# A nanobody against a PEGA domain protein

The starting design is a nanobody that lies against the strands and loops of a PEGA domain-containing protein from Bacteroidota. No binder here has been made or tested: structures and binding effects alike are computed.

Target: MKIIKLLFFATLMLSLSFGCKMKNTCELNHTGEIAVTNKTGDVLDVYIDNLKVFSLDNLATKTIDKPVGEYKVKCLKYPNEWEQTVIIIECETVSVQFPESEE

Starting binder: QVQLQESGGGLVQAGGSLRLSCAASGRTFSIQVVGWFRQAPGTEREFVAAISWSGDRGYYADSVKGRFTISIDKAKNTVYLQMNSLKPEDTAVYYCAAQVLGRSGSYRAYWGQGTQVTVSS

Predicted complex (target, then binder):
Amino acid sequence: MKIIKLLFFATLMLSLSFGCKMKNTCELNHTGEIAVTNKTGDVLDVYIDNLKVFSLDNLATKTIDKPVGEYKVKCLKYPNEWEQTVIIIECETVSVQFPESEE
Amino acid sequence: QVQLQESGGGLVQAGGSLRLSCAASGRTFSIQVVGWFRQAPGTEREFVAAISWSGDRGYYADSVKGRFTISIDKAKNTVYLQMNSLKPEDTAVYYCAAQVLGRSGSYRAYWGQGTQVTVSS
């Protein structure tokens, strides 16, 4: 009885996988992620297109979802300012680090 | 470092077509995403189209869907924007962009100098 119910549940889960094309949340919303990492030694205020999105402790990383497009990521700790422009497409994570490491 | 050079802009009548090209050079193996943006005088630069370097699927602004097609030729390190059914509202400087994954794991976008597209009525 338990084995039969387990096989039934497993069969149902397989049927859902094969019978439906499910879209991830990022596909439904047409979004990707921006991951911001703070290595400045201070707490930063993080802005995207001039709107504050969060504060970020030193050595922390936070993410935010954004529609497909171009975004200006700005981080402030007076008198210092860091800025990076990024391109977002669906279901991709774009990582930026401040201060930016030289290549 | 990645350098981008746009070409193919010009003057075209409404309803016409143009194909823009963007040749990438430098550290092109690090390119992850390429795209096209445009800026008309007195406006902010706006998204037009983008595609992952894998070439799976193009993403388009609503104002250009069905008229513009982005594509890539990896062998030539070149991205294209086919623009059909052009309207005077498409008049702008068109910029190519490439997003690169750096050695630190941090992404960075590089921009071309732009090419002027002018659509006359």

Numbering runs sequentially along each chain, without an antibody scheme. The binder's CDR3 loop follows the target's strands toward its acidic tail, Glu100 to Glu103. CDR1, CDR2 and the framework cover the target's Ile87, Ile89 and nearby residues, with salt bridges to Glu70 and Glu90. Each candidate modifies the best design so far.

## CDR2 and the acidic tail

The first candidate pairs Y59F with R108K. The binder's Tyr59 rests on the target's Val68, Ile89 and Glu90, while Arg108 touches Gln84 and forms a salt bridge with Glu100. Incorporating both is predicted to leave affinity about the same. Phe59 loses only Val68 and Lys108 keeps both partners, so these conservative swaps seem tolerated. Neither is kept.

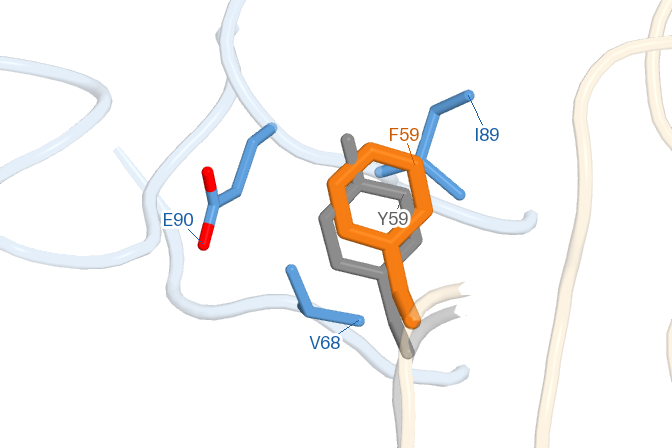
Y59F beside the target's Val68, Ile89 and Glu90, with the old side chain gray, the new one orange and target residues blue. Here and below, any dashes link polar atoms that lie close in one sampled model; the text counts only contacts that most of the models share.

Next, R108K alone replaces the arginine that meets the target's Gln84 and Glu100. In silico, affinity is on par with the starting design, which stays. This time the lysine touches Gln84 without the salt bridge, suggesting that the bridge adds little at this stage.

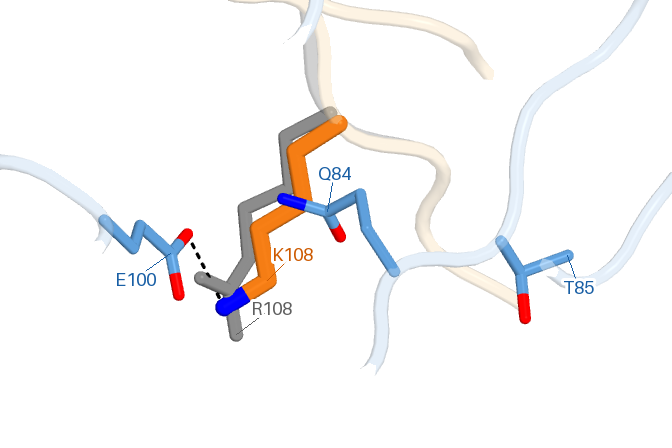
R108K with the target's Gln84, Thr85 and Glu100.

S104G and S106D come together in CDR3. Ser104 grazes the target's Ser101, and Ser106 hydrogen-bonds to the backbone of Gln97. Put simply, the pair is predicted to make the binder stick more tightly, and both changes carry forward.

Gly104 only brushes Gln97 and Ser101, but Asp106 lies against Val96 and Gln97 and hydrogen-bonds to Ser101's backbone and side chain. The binder's Arg108 now bonds to Ser101 too, leaving Gln84, while Ala109 loses Ile87. This network may anchor the tail, though the candidate cannot separate the two changes.

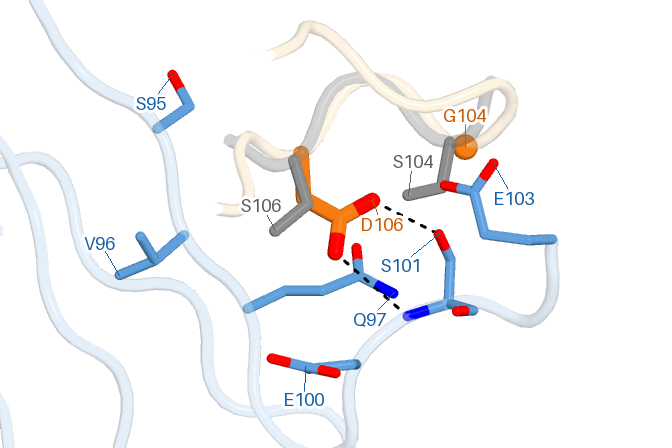
S104G and S106D near the target's Val96, Gln97 and Ser101.

## CDR3 along the strands

D106S with Y107P alters the aspartate bonded to the target's Ser101 and a tyrosine that covers Val94 and Ser95, with backbone hydrogen bonds involving Gln84 and Ser95. With these changes, the modelled association deteriorates sharply. Ser106 touches only Glu100, and Pro107 meets Val86, Val94 and Val96, but neither keeps its hydrogen bonds. Proline lacks a backbone NH, which could disrupt strand pairing, though either change may be responsible.

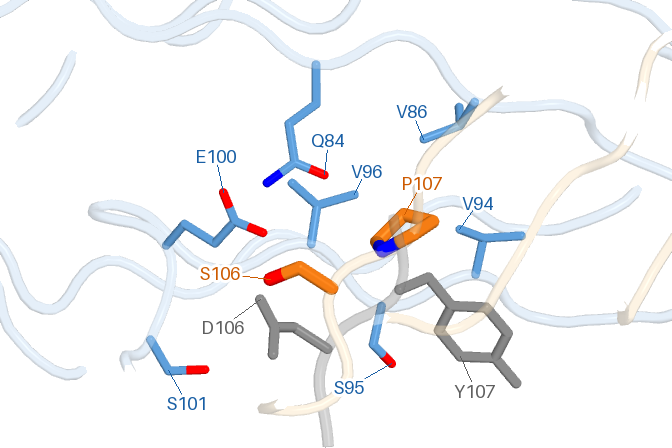
D106S and Y107P near the target's Val94, Ser95, Glu100 and Ser101.

S52V in CDR2 and A109N in CDR3 replace small residues that graze the target's Ile89 and Thr85, respectively. Once they are made, the predicted interaction is weakened. Yet Val52 settles against Ile89, Asn109 hydrogen-bonds to Thr85's backbone, and the binder's Tyr110 gains a bond to Glu103. These added contacts do not explain the decline.

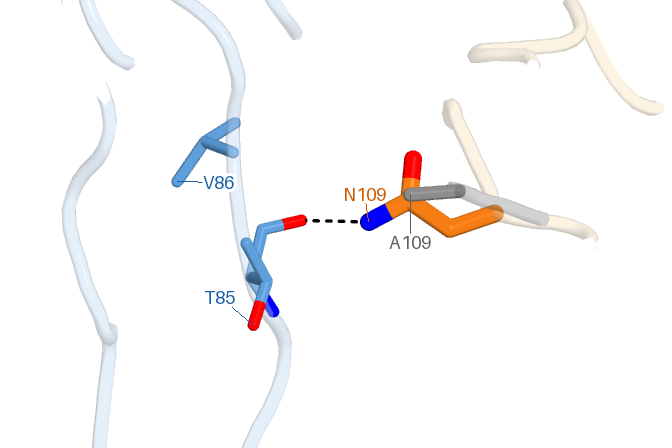
A109N beside the target's Thr85 and Val86.

D106T changes only the aspartate that lies on the target's Val96 and Gln97 and bonds to Ser101. The variant shows poorer predicted binding. Threonine keeps the packing but not the hydrogen bonds, and the binder's Arg108 also loses its bond to Ser101's side chain. The carboxylate probably helps organize this network.

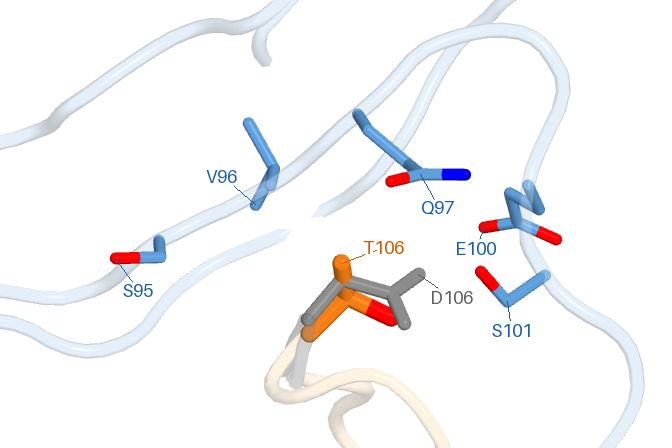
D106T with the target's Val96, Gln97 and Ser101.

Q99S shortens a CDR3 glutamine that touches the target's Ile87 and Val94 and hydrogen-bonds to Ile87's backbone. Incorporating it is expected to reduce affinity greatly. Ser99 scarcely reaches Ile87, and a new bond from the binder's Tyr110 to Glu103 does not compensate. Glutamine apparently supplies both the length and the polar tip this spot needs.

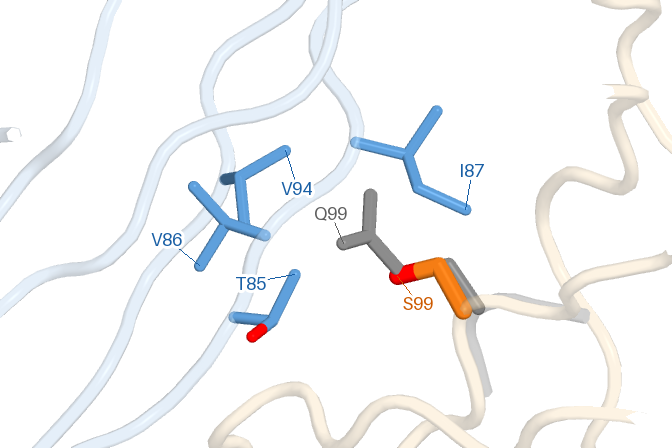
Q99S beside the target's Ile87 and Val94.

## The acidic loops

R57Y replaces the CDR2 arginine that forms a salt bridge with the target's Glu90. In silico, affinity declines relative to the best design so far. Tyr57 merely brushes Ile89, so the likely cost is the lost charge pair.

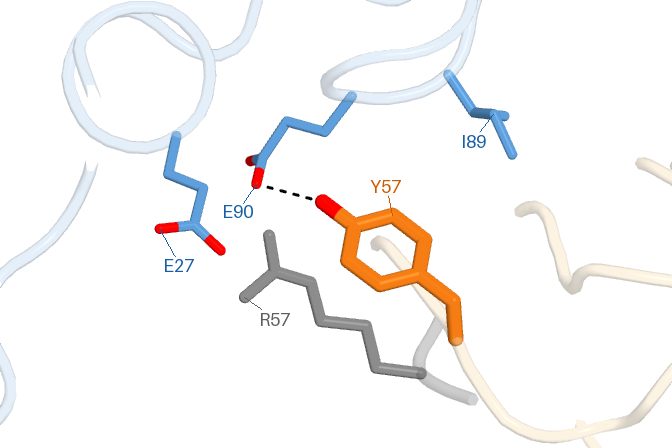
R57Y near the target's Ile89 and Glu90.

G104N and R108Y both face the tail. Gly104 skims the target's Gln97 and Ser101, while Arg108 pairs with Glu100 and hydrogen-bonds to Ser101. Put simply, this binder is predicted to stick far less tightly.

Both new residues bond to Ser101, and Tyr108 touches Glu100 and Glu103. However, the salt bridge is gone, as is the bond from the binder's Asp106 to Ser101's backbone. Lost charge or lost glycine flexibility could outweigh the new contacts.

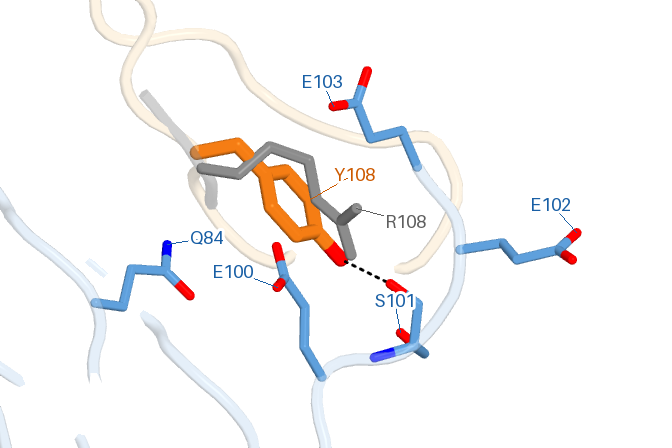
R108Y with the target's Glu100, Ser101 and Glu103.

G102D with R108N changes a CDR3 glycine that has no steady target contact, along with the arginine holding the target's Glu100 and Ser101. With this pair, the predicted association seems to deteriorate badly. The complex cannot be placed reliably, so its contacts are unknown. Adding a negative charge and removing a positive one near an acidic tail is a plausible cause.

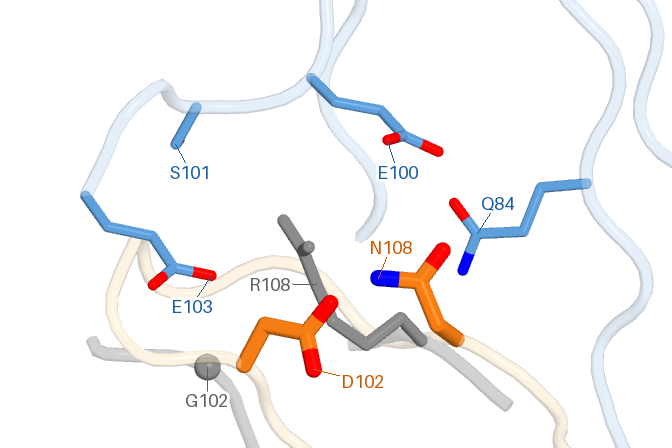
G102D and R108N with the target's Glu100, Ser101 and Glu103.

## Around Ile87 and Ser101

A109L enlarges the CDR3 alanine that just reaches the target's Thr85. Once it is made, the computed interaction is strengthened, and the change carries forward. Leu109 rests against Thr85 and Ile87, and the binder's Val33 now meets Ile87 too. Filling out this hydrophobic patch apparently outweighs the loss of framework contacts from Arg45 and Trp111 to Glu70.

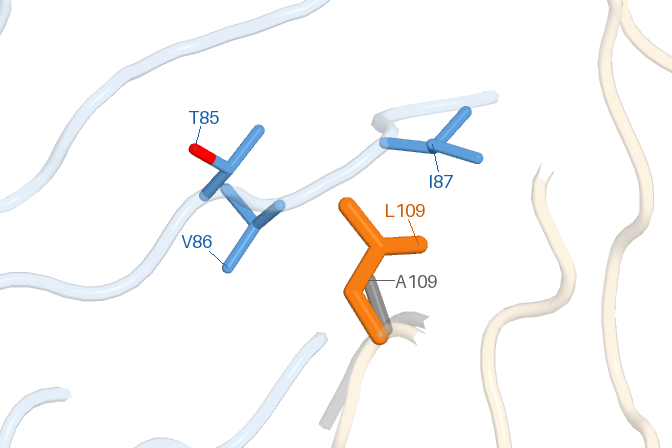
A109L beside the target's Thr85, Val86 and Ile87.

D106T returns with Leu109 in place, again replacing the aspartate on the target's Val96, Gln97 and Ser101. The variant shows poorer modelled binding. Thr106 touches Ser95 and Val96 and bonds to Ser101's side chain, but misses its backbone, and the binder's Arg108 loses its bond to that side chain. A hydroxyl seems only a partial substitute for the carboxylate.

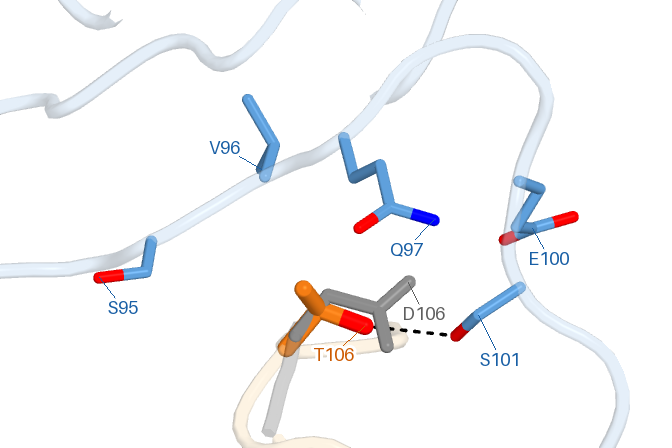
D106T with the target's Ser95, Val96 and Ser101.

G35S alters a CDR1 glycine grazing the target's Ile87, while D106K reverses the charge of the aspartate bonded to Ser101. Incorporating both is predicted to reduce affinity steeply. Ser35 still just skims Ile87, and Lys106 trades Val96, Gln97 and Ser101 for a salt bridge with Glu100. Contacts shift elsewhere too, with the binder's Val33 leaving Ile87 and Gln99 leaving Val94. Matching the tail's charge may not repay the lost hydrogen bonds, though Ser35 could share the blame.

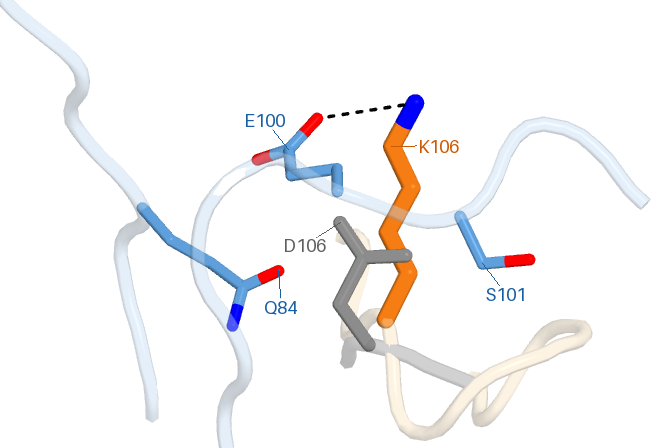
D106K near the target's Glu100 and Ser101, with the old binder laid onto the new pose.

V33T joins D106T, changing the CDR1 valine on the target's Ile87 and Ile89 as well as Ser101's aspartate partner. In silico, affinity falls below the best design so far. Thr33 keeps both isoleucine contacts, while Thr106 again misses Ser101's backbone and the binder's Arg108 loses Ser101's side chain. This resembles D106T alone, leaving the effect of V33T unclear.

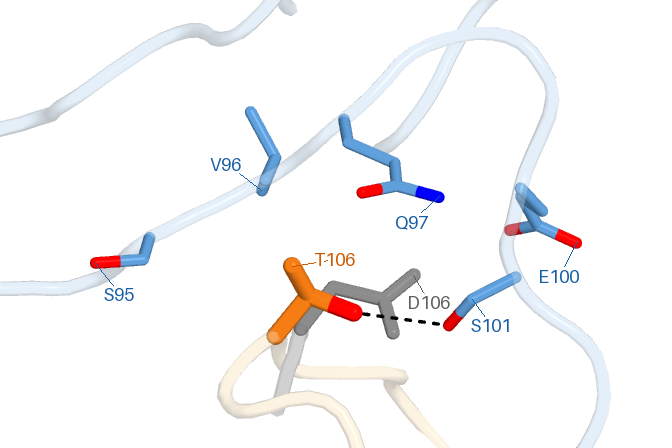
D106T among the target's Ser95, Val96, Gln97 and Ser101.

## The tail and its adjoining strand

R108I replaces an arginine that now forms salt bridges with the target's Glu100 and Glu103 and hydrogen-bonds to Ser101. Put simply, it is expected to make the binder stick less tightly. Ile108 only leans on Glu100. With neither charge nor side-chain hydrogen-bond donors, it seems poorly suited to this polar site.

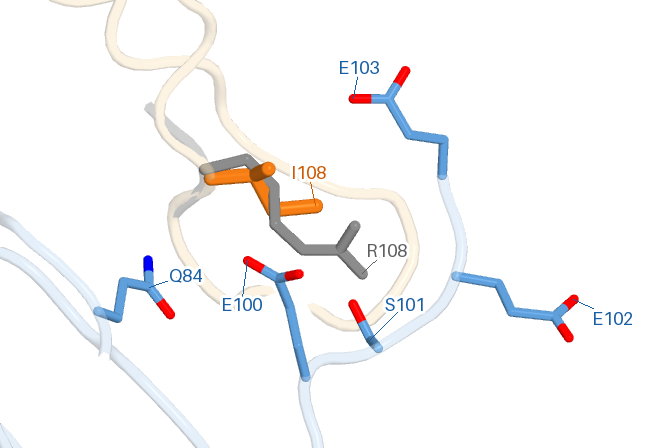
R108I with the target's Glu100, Ser101 and Glu103.

Y107L swaps the tyrosine that covers the target's Val94 and Ser95 and makes backbone hydrogen bonds involving Gln84 and Ser95. With Y107L, the modelled association deteriorates greatly. Leucine keeps those bonds and the Val94 contact, giving up only the packing against Ser95. The broad aromatic ring may matter, but the contacts do not explain so large a drop.

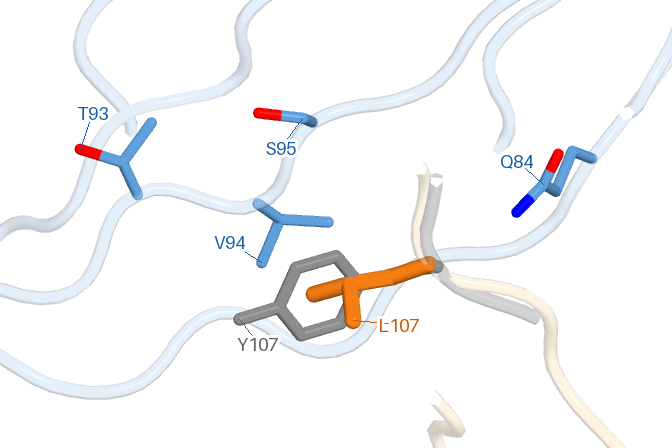
Y107L near the target's Gln84, Val94 and Ser95.

## What this target wants

The best design overall carries S104G, S106D and A109L. It is predicted to bind far better than the start, with a confidently modelled interface.

Final binder: QVQLQESGGGLVQAGGSLRLSCAASGRTFSIQVVGWFRQAPGTEREFVAAISWSGDRGYYADSVKGRFTISIDKAKNTVYLQMNSLKPEDTAVYYCAAQVLGRGGDYRLYWGQGTQVTVSS

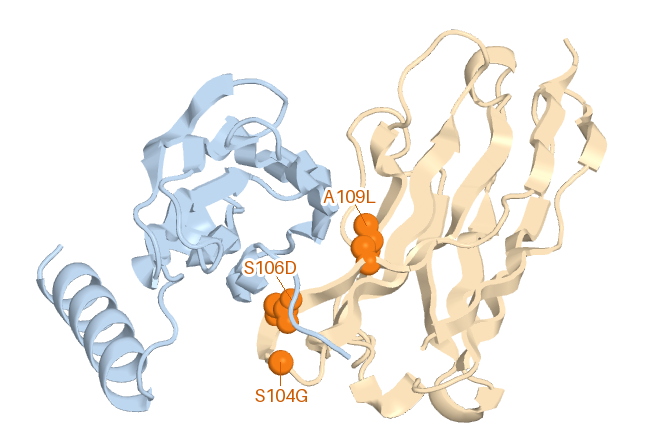
The final complex, with the target pale blue, the binder pale orange and the side chains that differ from the start shown as orange spheres.

The predictions favor a CDR3 that combines strand contacts with a polar hold on the tail. On the strands, they favor the binder's Gln99 reaching the target's Ile87 backbone, aromatic Tyr107 over Val94 and Ser95, and hydrophobic Leu109 against Thr85 and Ile87. At the tail, they favor Asp106 bonding to Ser101 and Arg108 meeting Ser101, Glu100 and Glu103. Gly104 accompanies these, though its own contribution was never isolated.

Outside CDR3, the predictions favor the binder's positively charged Arg57 opposite the target's Glu90. Val33, Phe37, Phe47 and Tyr59 supply the surrounding packing.

They argue against shortening Gln99, trading Tyr107's ring for leucine, giving up the carboxylate at 106, or removing the positive charge at 57 or 108. Extra contacts alone do not reliably improve predicted binding, especially when they displace the network around the target's Ser101.